Researcher: The target is an ArsR family transcriptional regulator, one of a large family of DNA-binding proteins, and the binder is a 69-residue miniprotein. How does the starting design sit?
Target sequence: MQQITIRSMKQPTKETLEKDIEWFCESLGLLGERDKQKTGLKVFKAVLNEVNRDNEISAEDIANKIKMSRTAVMYHLNMMLEAGMLRRDGCMFELRTINLQKLVDEIERDIERTFHLIREIAEDIDKSMKLPVRNTKNYQAKPINC
Starting binder sequence: SREEALRSFLANLAEIRALIAAAGGRPWEVTIRQPSPDKEPSEWTEEEREAPLQVTARVGDREVVARLN

Folding the sequences together gives this model.
Amino acid sequence: MQQITIRSMKQPTKETLEKDIEWFCESLGLLGERDKQKTGLKVFKAVLNEVNRDNEISAEDIANKIKMSRTAVMYHLNMMLEAGMLRRDGCMFELRTINLQKLVDEIERDIERTFHLIREIAEDIDKSMKLPVRNTKNYQAKPINC
Amino acid sequence: SREEALRSFLANLAEIRALIAAAGGRPWEVTIRQPSPDKEPSEWTEEEREAPLQVTARVGDREVVARLN
Repeated sequence: MQQITIRSMKQPTKETLEKDIEWFCESLGLLGERDKQKTGLKVFKAVLNEVNRDNEISAEDIANKIKMSRTAVMYHLNMMLEAGMLRRDGCMFELRTINLQKLVDEIERDIERTFHLIREIAEDIDKSMKLPVRNTKNYQAKPINC
Repeated sequence: SREEALRSFLANLAEIRALIAAAGGRPWEVTIRQPSPDKEPSEWTEEEREAPLQVTARVGDREVVARLN
């Protein structure tokens, strides 16, 4: 099961790398509203630091580097896994893609596959009900009764 | 029925659209739950097969859920 979160955010400042990474994490729901110490951001940065080295990193290594409990680190890593941002091999984690731009592209493709399935289901319904095939603008949904 | 499920899902998506449109400057959040992208449909759990898509929108204390059964 994949879970992708998107939050409305202020336009990011373009002046600092730190603020851009924070905006990215907040926009994808990786920072809890109550995460005043920005624990998720610290975990995400630890994973990012391994990208250029083509390295995997364990939850224990992250916990040691950022001085947090392994349990707190695992909470954030699991959120990132559920979002489809990370890959896991045993005890090791890495970014799903070689960079963040490609990561965003892959998350968009994940959503696209699901809507493709919905379109296939809709096509099956159209055939079963003998609805018009060529002009979806003529499809009429019944109003919702409240 | 699959028709009733699709109609309900689309109706709830319309409510989500309205909720976000009415948010003004208030923060909003959308969460999408779906089958894992590297799973084949044959590998889906029973839950995933019965409800392959859920969209949840939140604005303040308001929450609207669209689930495709």

Modeller: It covers two neighbouring surfaces. Binder strand 1, residues 29 to 34, pairs with the target's N-terminal strand, Q2 to R7, through backbone hydrogen bonds at V30, I32 and Q34. Beside it, the binder's L6, F9, L53 and L68 rest on a greasy stretch of target helix that includes I118, A122 and I125. At the edges, the binder's R2 pairs with target D124 and its E29 with target R7. Structures and binding effects alike are computed, by scoring modelled interfaces, and nothing here is measured.

Researcher: Give me a verdict on W28L/V30I, one substitution in the loop before strand 1 and one in the strand: tighter, looser, or the same?

Modeller: About the same, by prediction, so the incumbent stays. W28 lies against target I6 and S8 and also hydrogen-bonds S8 through its backbone. L28 keeps the backbone bonds but loses the side-chain contact. I30 pairs with target I6 just as V30 does. The backbone pairing probably matters more here than the indole ring, though a paired variant can't prove it.

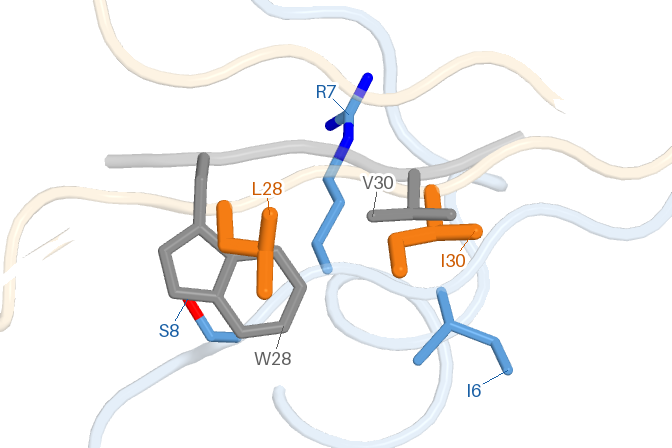
W28L and V30I beside target residues I6, R7 and S8, with the old side chains gray, the new ones orange and the target's blue. The close-ups each come from a single predicted structure, whose polar contacts are dashed; only those that persist from model to model count as bonds in the text.

Researcher: Help me understand the effect of L6Q/P37G on how well the binder recognises the target. L6 is on helix 1, and P37 is in the loop after strand 1.

Modeller: Recognition is predicted to be essentially unchanged, and the incumbent stays. L6 touches target A122 and I125, whereas Q6 reaches I121 instead. P37 leans on target Q2 and D110; G37 gives that up, but its backbone hydrogen-bonds Q2 and R113. Elsewhere, binder L13 gains target I118 while L68 loses it, and E3 lets go of M129. Those exchanges may simply balance.

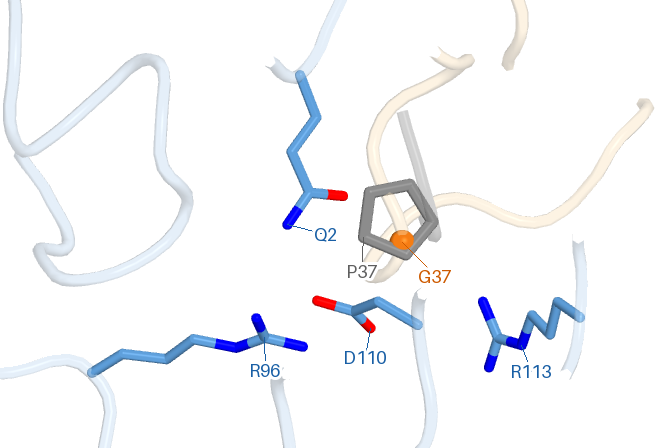
P37G near target residues Q2, R96, D110 and R113.

Researcher: Is S36P/A51F expected to increase affinity? S36 is in the loop after strand 1, A51 in the one before strand 2.

Modeller: No; no real change is expected, and the incumbent carries on. The S36 side chain hydrogen-bonds the backbone of target M1. Proline can't make that bond, but it does rest against M1. A51 has no lasting contact, and F51 only grazes M1. Nonpolar contact with M1 may make up for the lost hydrogen bond.

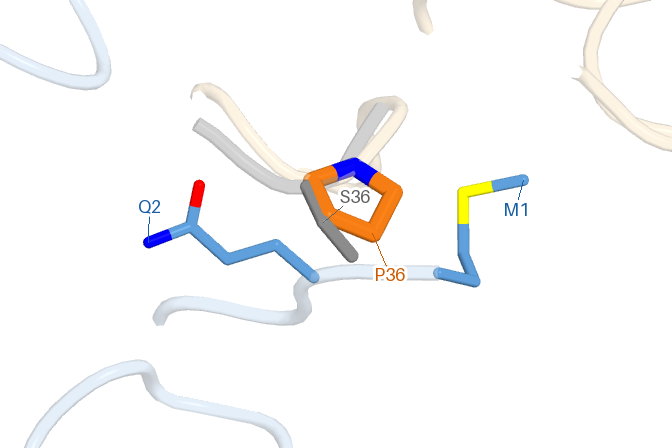
S36P near target residues M1 and Q2.

Researcher: A11T changes a small helix 1 residue to a slightly larger, polar one. Tighter, looser, or the same?

Modeller: The same, near enough, in the predictions, and the incumbent is kept. Neither A11 nor T11 holds a lasting contact with the target, so there is little at this position for the substitution to alter.

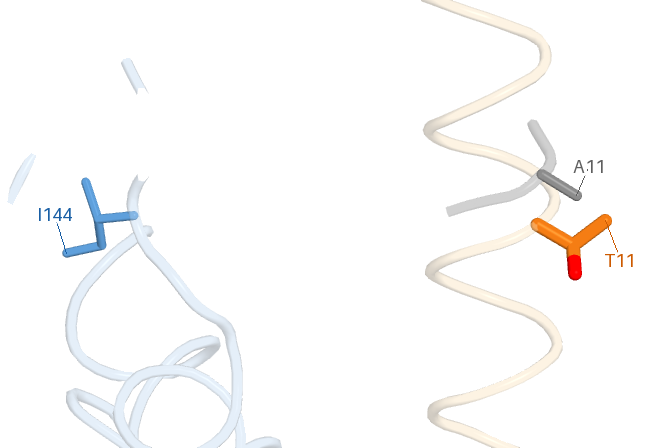
A11T, drawn with target residue I144.

Researcher: What about E29R/L53F? E29 opens strand 1, and L53 is on strand 2. How does the pair affect recognition?

Modeller: Recognition is predicted to suffer, so the variant is dropped. E29 forms a salt bridge with target R7. R29 still lies along T5 and R7, but now sets like charge near like, even as it finds a new partner in target E33. L53 touches target T114 and I118, while F53 keeps only T114. The charge clash is a likely contributor, but the two substitutions aren't separated.

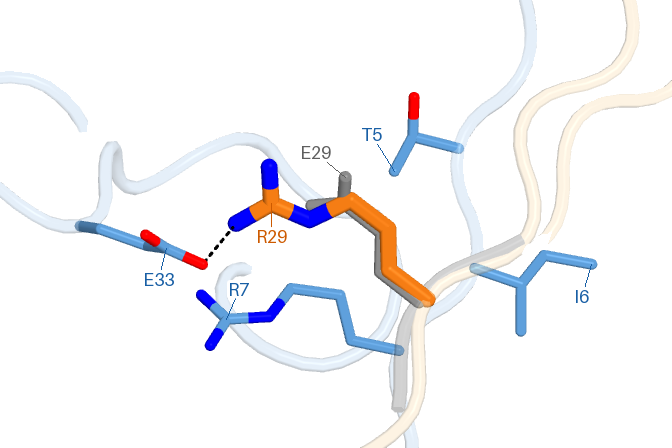
E29R near target residues T5, I6, R7 and E33.

Researcher: Is E48K/L68E expected to raise affinity? E48 is on helix 2 and L68 on strand 3.

Modeller: No; affinity is expected to stay about where it is, and so does the incumbent. E48 contacts target M1 and hydrogen-bonds its backbone. K48 loses both and merely brushes I121. L68 sits on target I118, which E68 only just meets. In return, binder E47 hydrogen-bonds the M1 backbone, W44 settles on target R113, and P37 gains a backbone bond to R113. These new contacts may cover the losses.

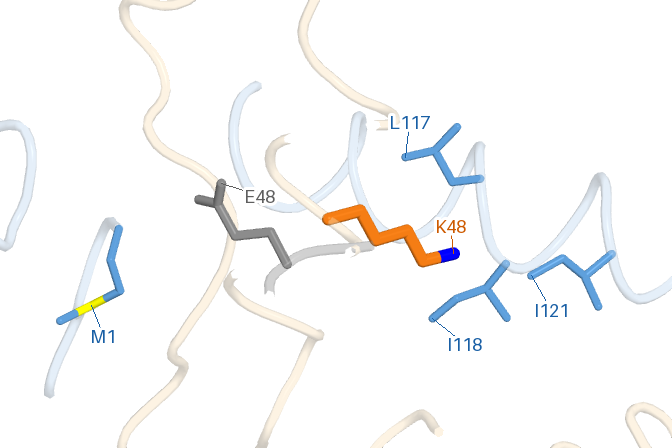
E48K near target residues M1, L117, I118 and I121.

Researcher: P37S puts a small polar side chain in the loop after strand 1. Tighter, looser, or the same?

Modeller: Predicted to be about the same; no change of incumbent. P37 touches target Q2 and D110. S37 stays on D110, hydrogen-bonds D110 and R96, and adds a backbone bond to R113. The extra polar contacts bring no visible benefit, and the contacts don't say why.

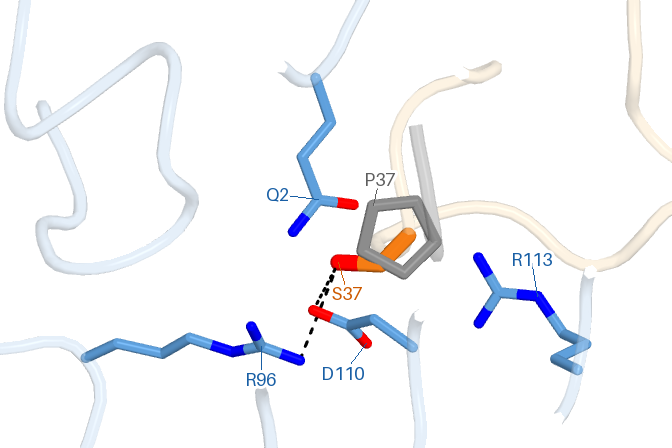
P37S near target residues Q2, R96, D110 and R113.

Researcher: V30I/Q34F changes two strand 1 residues, one of them from polar to aromatic. What happens to recognition?

Modeller: It is predicted to get worse, and the incumbent remains. I30 again keeps the backbone pairing with target I6. Q34 is the busier residue: its side chain hydrogen-bonds target Q2, T114 and the backbone of D110. F34 keeps the backbone pairing with Q2 and spreads over Q2, I4, D110 and I111, but it can't replace those side-chain bonds. That is a plausible reason for the drop.

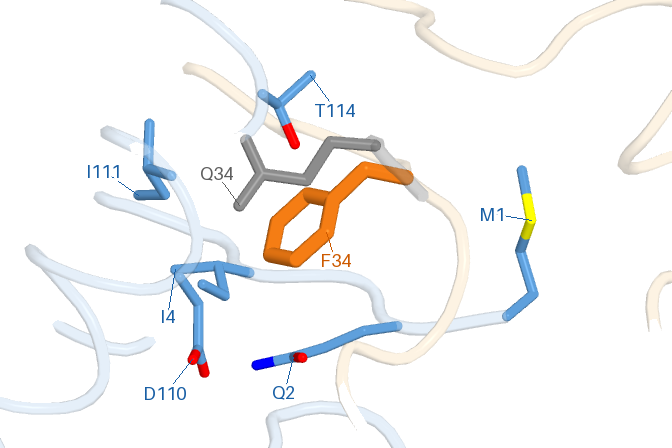
Q34F near target residues M1, Q2, I4, D110, I111 and T114.

Researcher: Is T31V, in the middle of strand 1, expected to increase affinity?

Modeller: Yes, an increase is expected, and T31V becomes the incumbent. T31 touches target Q3 and hydrogen-bonds T5. V31 gives up that bond and lies against both Q3 and T5. Nearby, binder L6 picks up target I121 while E3 loses M129. As the only substitution made, it earns the credit; nonpolar contact may be worth more here than the hydrogen bond.

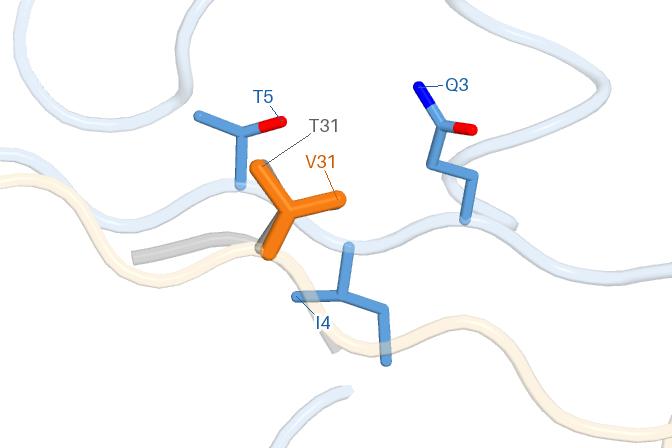
T31V near target residues Q3, I4 and T5.

Researcher: On that new background, give me a verdict on Q34F/E50S, the second residue being on helix 2.

Modeller: Looser, according to the predictions, so V31 alone stays the incumbent. Position 50 has no lasting target contact before or after. F34 again exchanges the side-chain hydrogen bonds to Q2, T114 and D110 for broad contact, and binder S36 also loses its bond to the M1 backbone. Q34F has now appeared in two weaker variants with different partners, which makes it the likelier culprit.

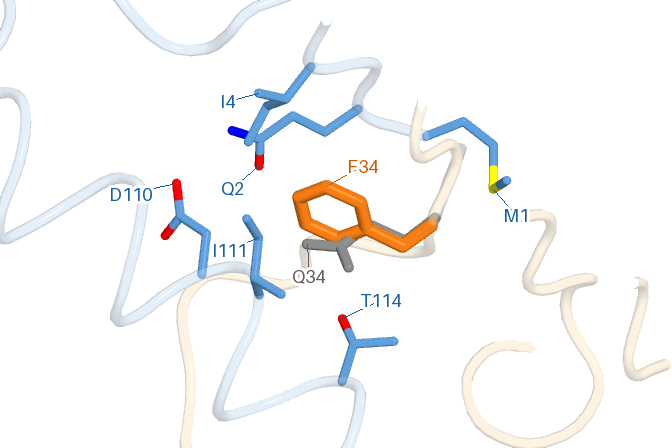
Q34F near target residues M1, Q2, I4, D110, I111 and T114.

Researcher: R7Q removes a positive charge from helix 1. How does it affect recognition?

Modeller: Recognition looks essentially the same in the predictions, and the incumbent holds. The binder's R7 only brushes target M129, and Q7 has no lasting contact. The charge has no partner across the interface, so little seems to be lost with it.

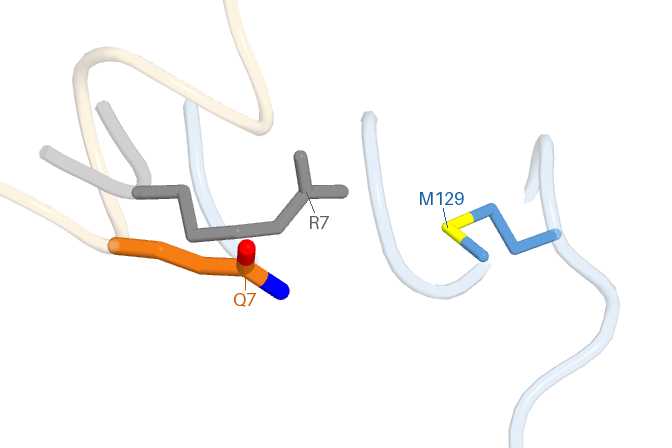
R7Q near target residue M129.

Researcher: P52L swaps a proline on strand 2 for leucine. Is higher affinity expected?

Modeller: Yes, higher affinity is expected, and P52L joins T31V in the incumbent. P52 makes no lasting contact, whereas L52 reaches target L117. Binder L53 also gains F115 and E47 gains M1, while L6 loses I121. A single substitution again, so the credit is clear: a greasy side chain probably suits this greasy patch of helix.

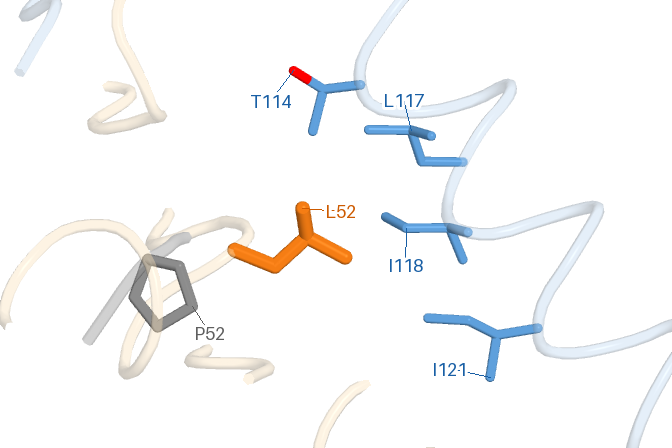
P52L near target residues T114, L117, I118 and I121.

Researcher: I32D/L53M changes a strand 1 residue and the neighbour of the new leucine. Tighter, looser, or the same?

Modeller: Much looser, by prediction, and the incumbent stays. M53 keeps all of L53's partners: target T114, F115 and I118. D32 keeps the backbone pairing with I4 but loses I111, and binder R2 loses its salt bridge with D124. A charge placed where a greasy side chain met I111 is the likeliest cause, though the pair is not split.

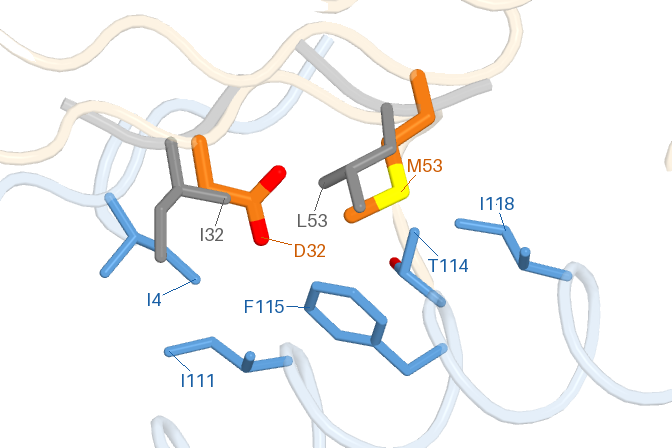
I32D and L53M near target residues I4, I111, T114, F115 and I118.

Researcher: And I32H/S36A, with a ring at position 32 in place of the charge? What does that do to recognition?

Modeller: Recognition is again predicted to suffer, and the incumbent is unchanged. H32 keeps both the backbone pairing with I4 and the contact with I111, so the contact list alone doesn't explain the drop; histidine's polarity beside I111 may. A36 loses the hydrogen bond to the M1 backbone and only skims M1 and Q2. S36P loses the same bond in a variant that holds level, which makes position 36 a less obvious cause.

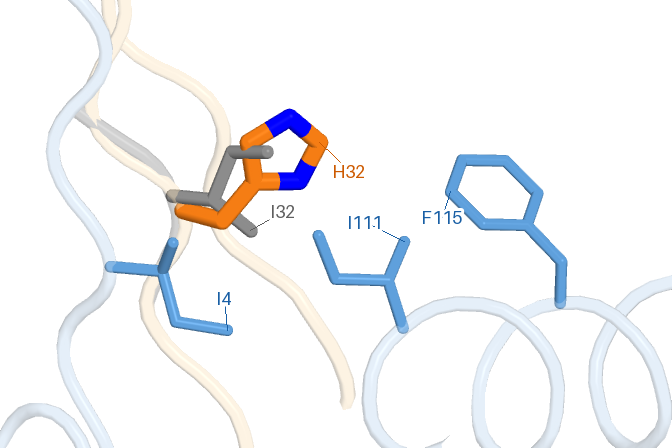
I32H near target residues I4, I111 and F115.

Researcher: R2Y/E48Y puts tyrosine near the start of helix 1 and on helix 2. Is affinity expected to rise?

Modeller: No; a decrease is expected, and the incumbent stays. Y48 keeps E48's contacts with target M1, including the bond to its backbone. R2 loses its salt bridge with D124, and Y2 just grazes I125. Binder L13 gains F115, but R33 and E47 both lose M1. The lost charge pairing is a reasonable suspect, not an isolated one.

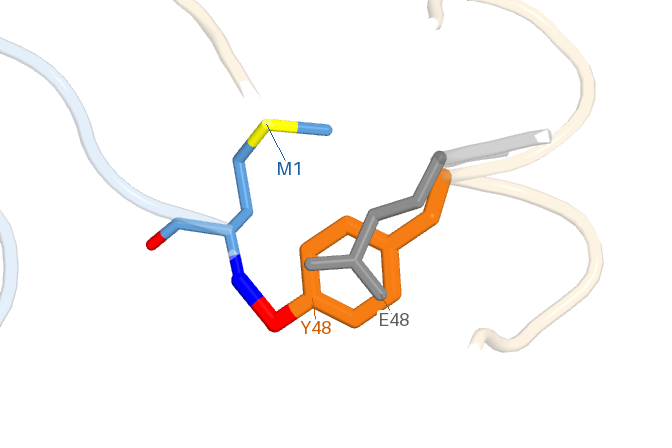
E48Y near target residue M1.

Researcher: Last, E3Y/L68M, on helix 1 and strand 3. Tighter, looser, or the same?

Modeller: Tighter, by prediction, and both substitutions enter the incumbent. Y3 touches the same target residues as E3, I125 and M129, and M68 stays on I118. Binder L13 gains F115. An aromatic ring probably suits I125 and M129 better than a carboxylate does, but the pair shares the credit.

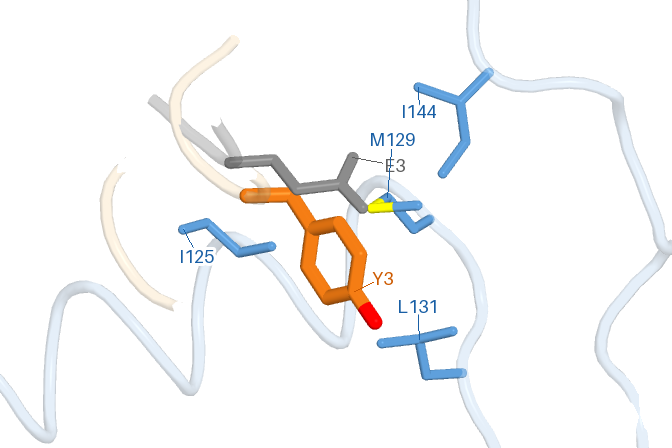
E3Y near target residues I125, M129, L131 and I144.

Researcher: So which design finishes as the overall best?

Modeller: The one carrying E3Y, T31V, P52L and L68M. It is predicted to bind far better than the start, with a confidently modelled interface, though whether it really binds is unknown.
Final binder sequence: SRYEALRSFLANLAEIRALIAAAGGRPWEVVIRQPSPDKEPSEWTEEEREALLQVTARVGDREVVARMN

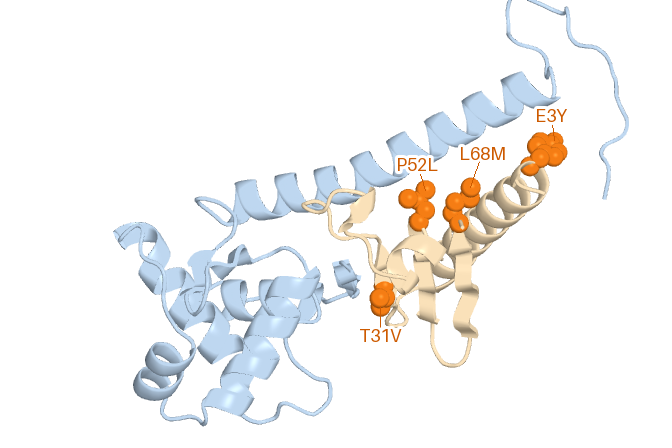
The whole final complex, with the target pale blue, the binder pale orange and the side chains that differ from the start shown as orange spheres.

Researcher: What does this target want from a binder, then?

Modeller: The predictions favor a strand that pairs with target residues Q2 to S8 and a greasy face against the helix from I111 to M129. On the strand, position 31 favors valine over threonine. Position 32 wants a greasy side chain facing I111: both polar replacements come out weaker, though each has a partner. Position 34 wants glutamine's hydrogen bonds, and phenylalanine is best avoided. At position 29, keep the negative charge opposite R7, a lesson that rests on one paired variant.

Against the helix, leucine at 52 is the clearest gain. Leucine at 53 looks sound, with its alternatives tested only in pairs. Tyrosine at 3 and methionine at 68 are favored together, and R2 is worth keeping for D124, with the same caution. Positions 7, 11 and 37 tolerate the changes tried, so they are freer to vary. Above all, avoid placing charge or polarity against I111, or like charge beside R7.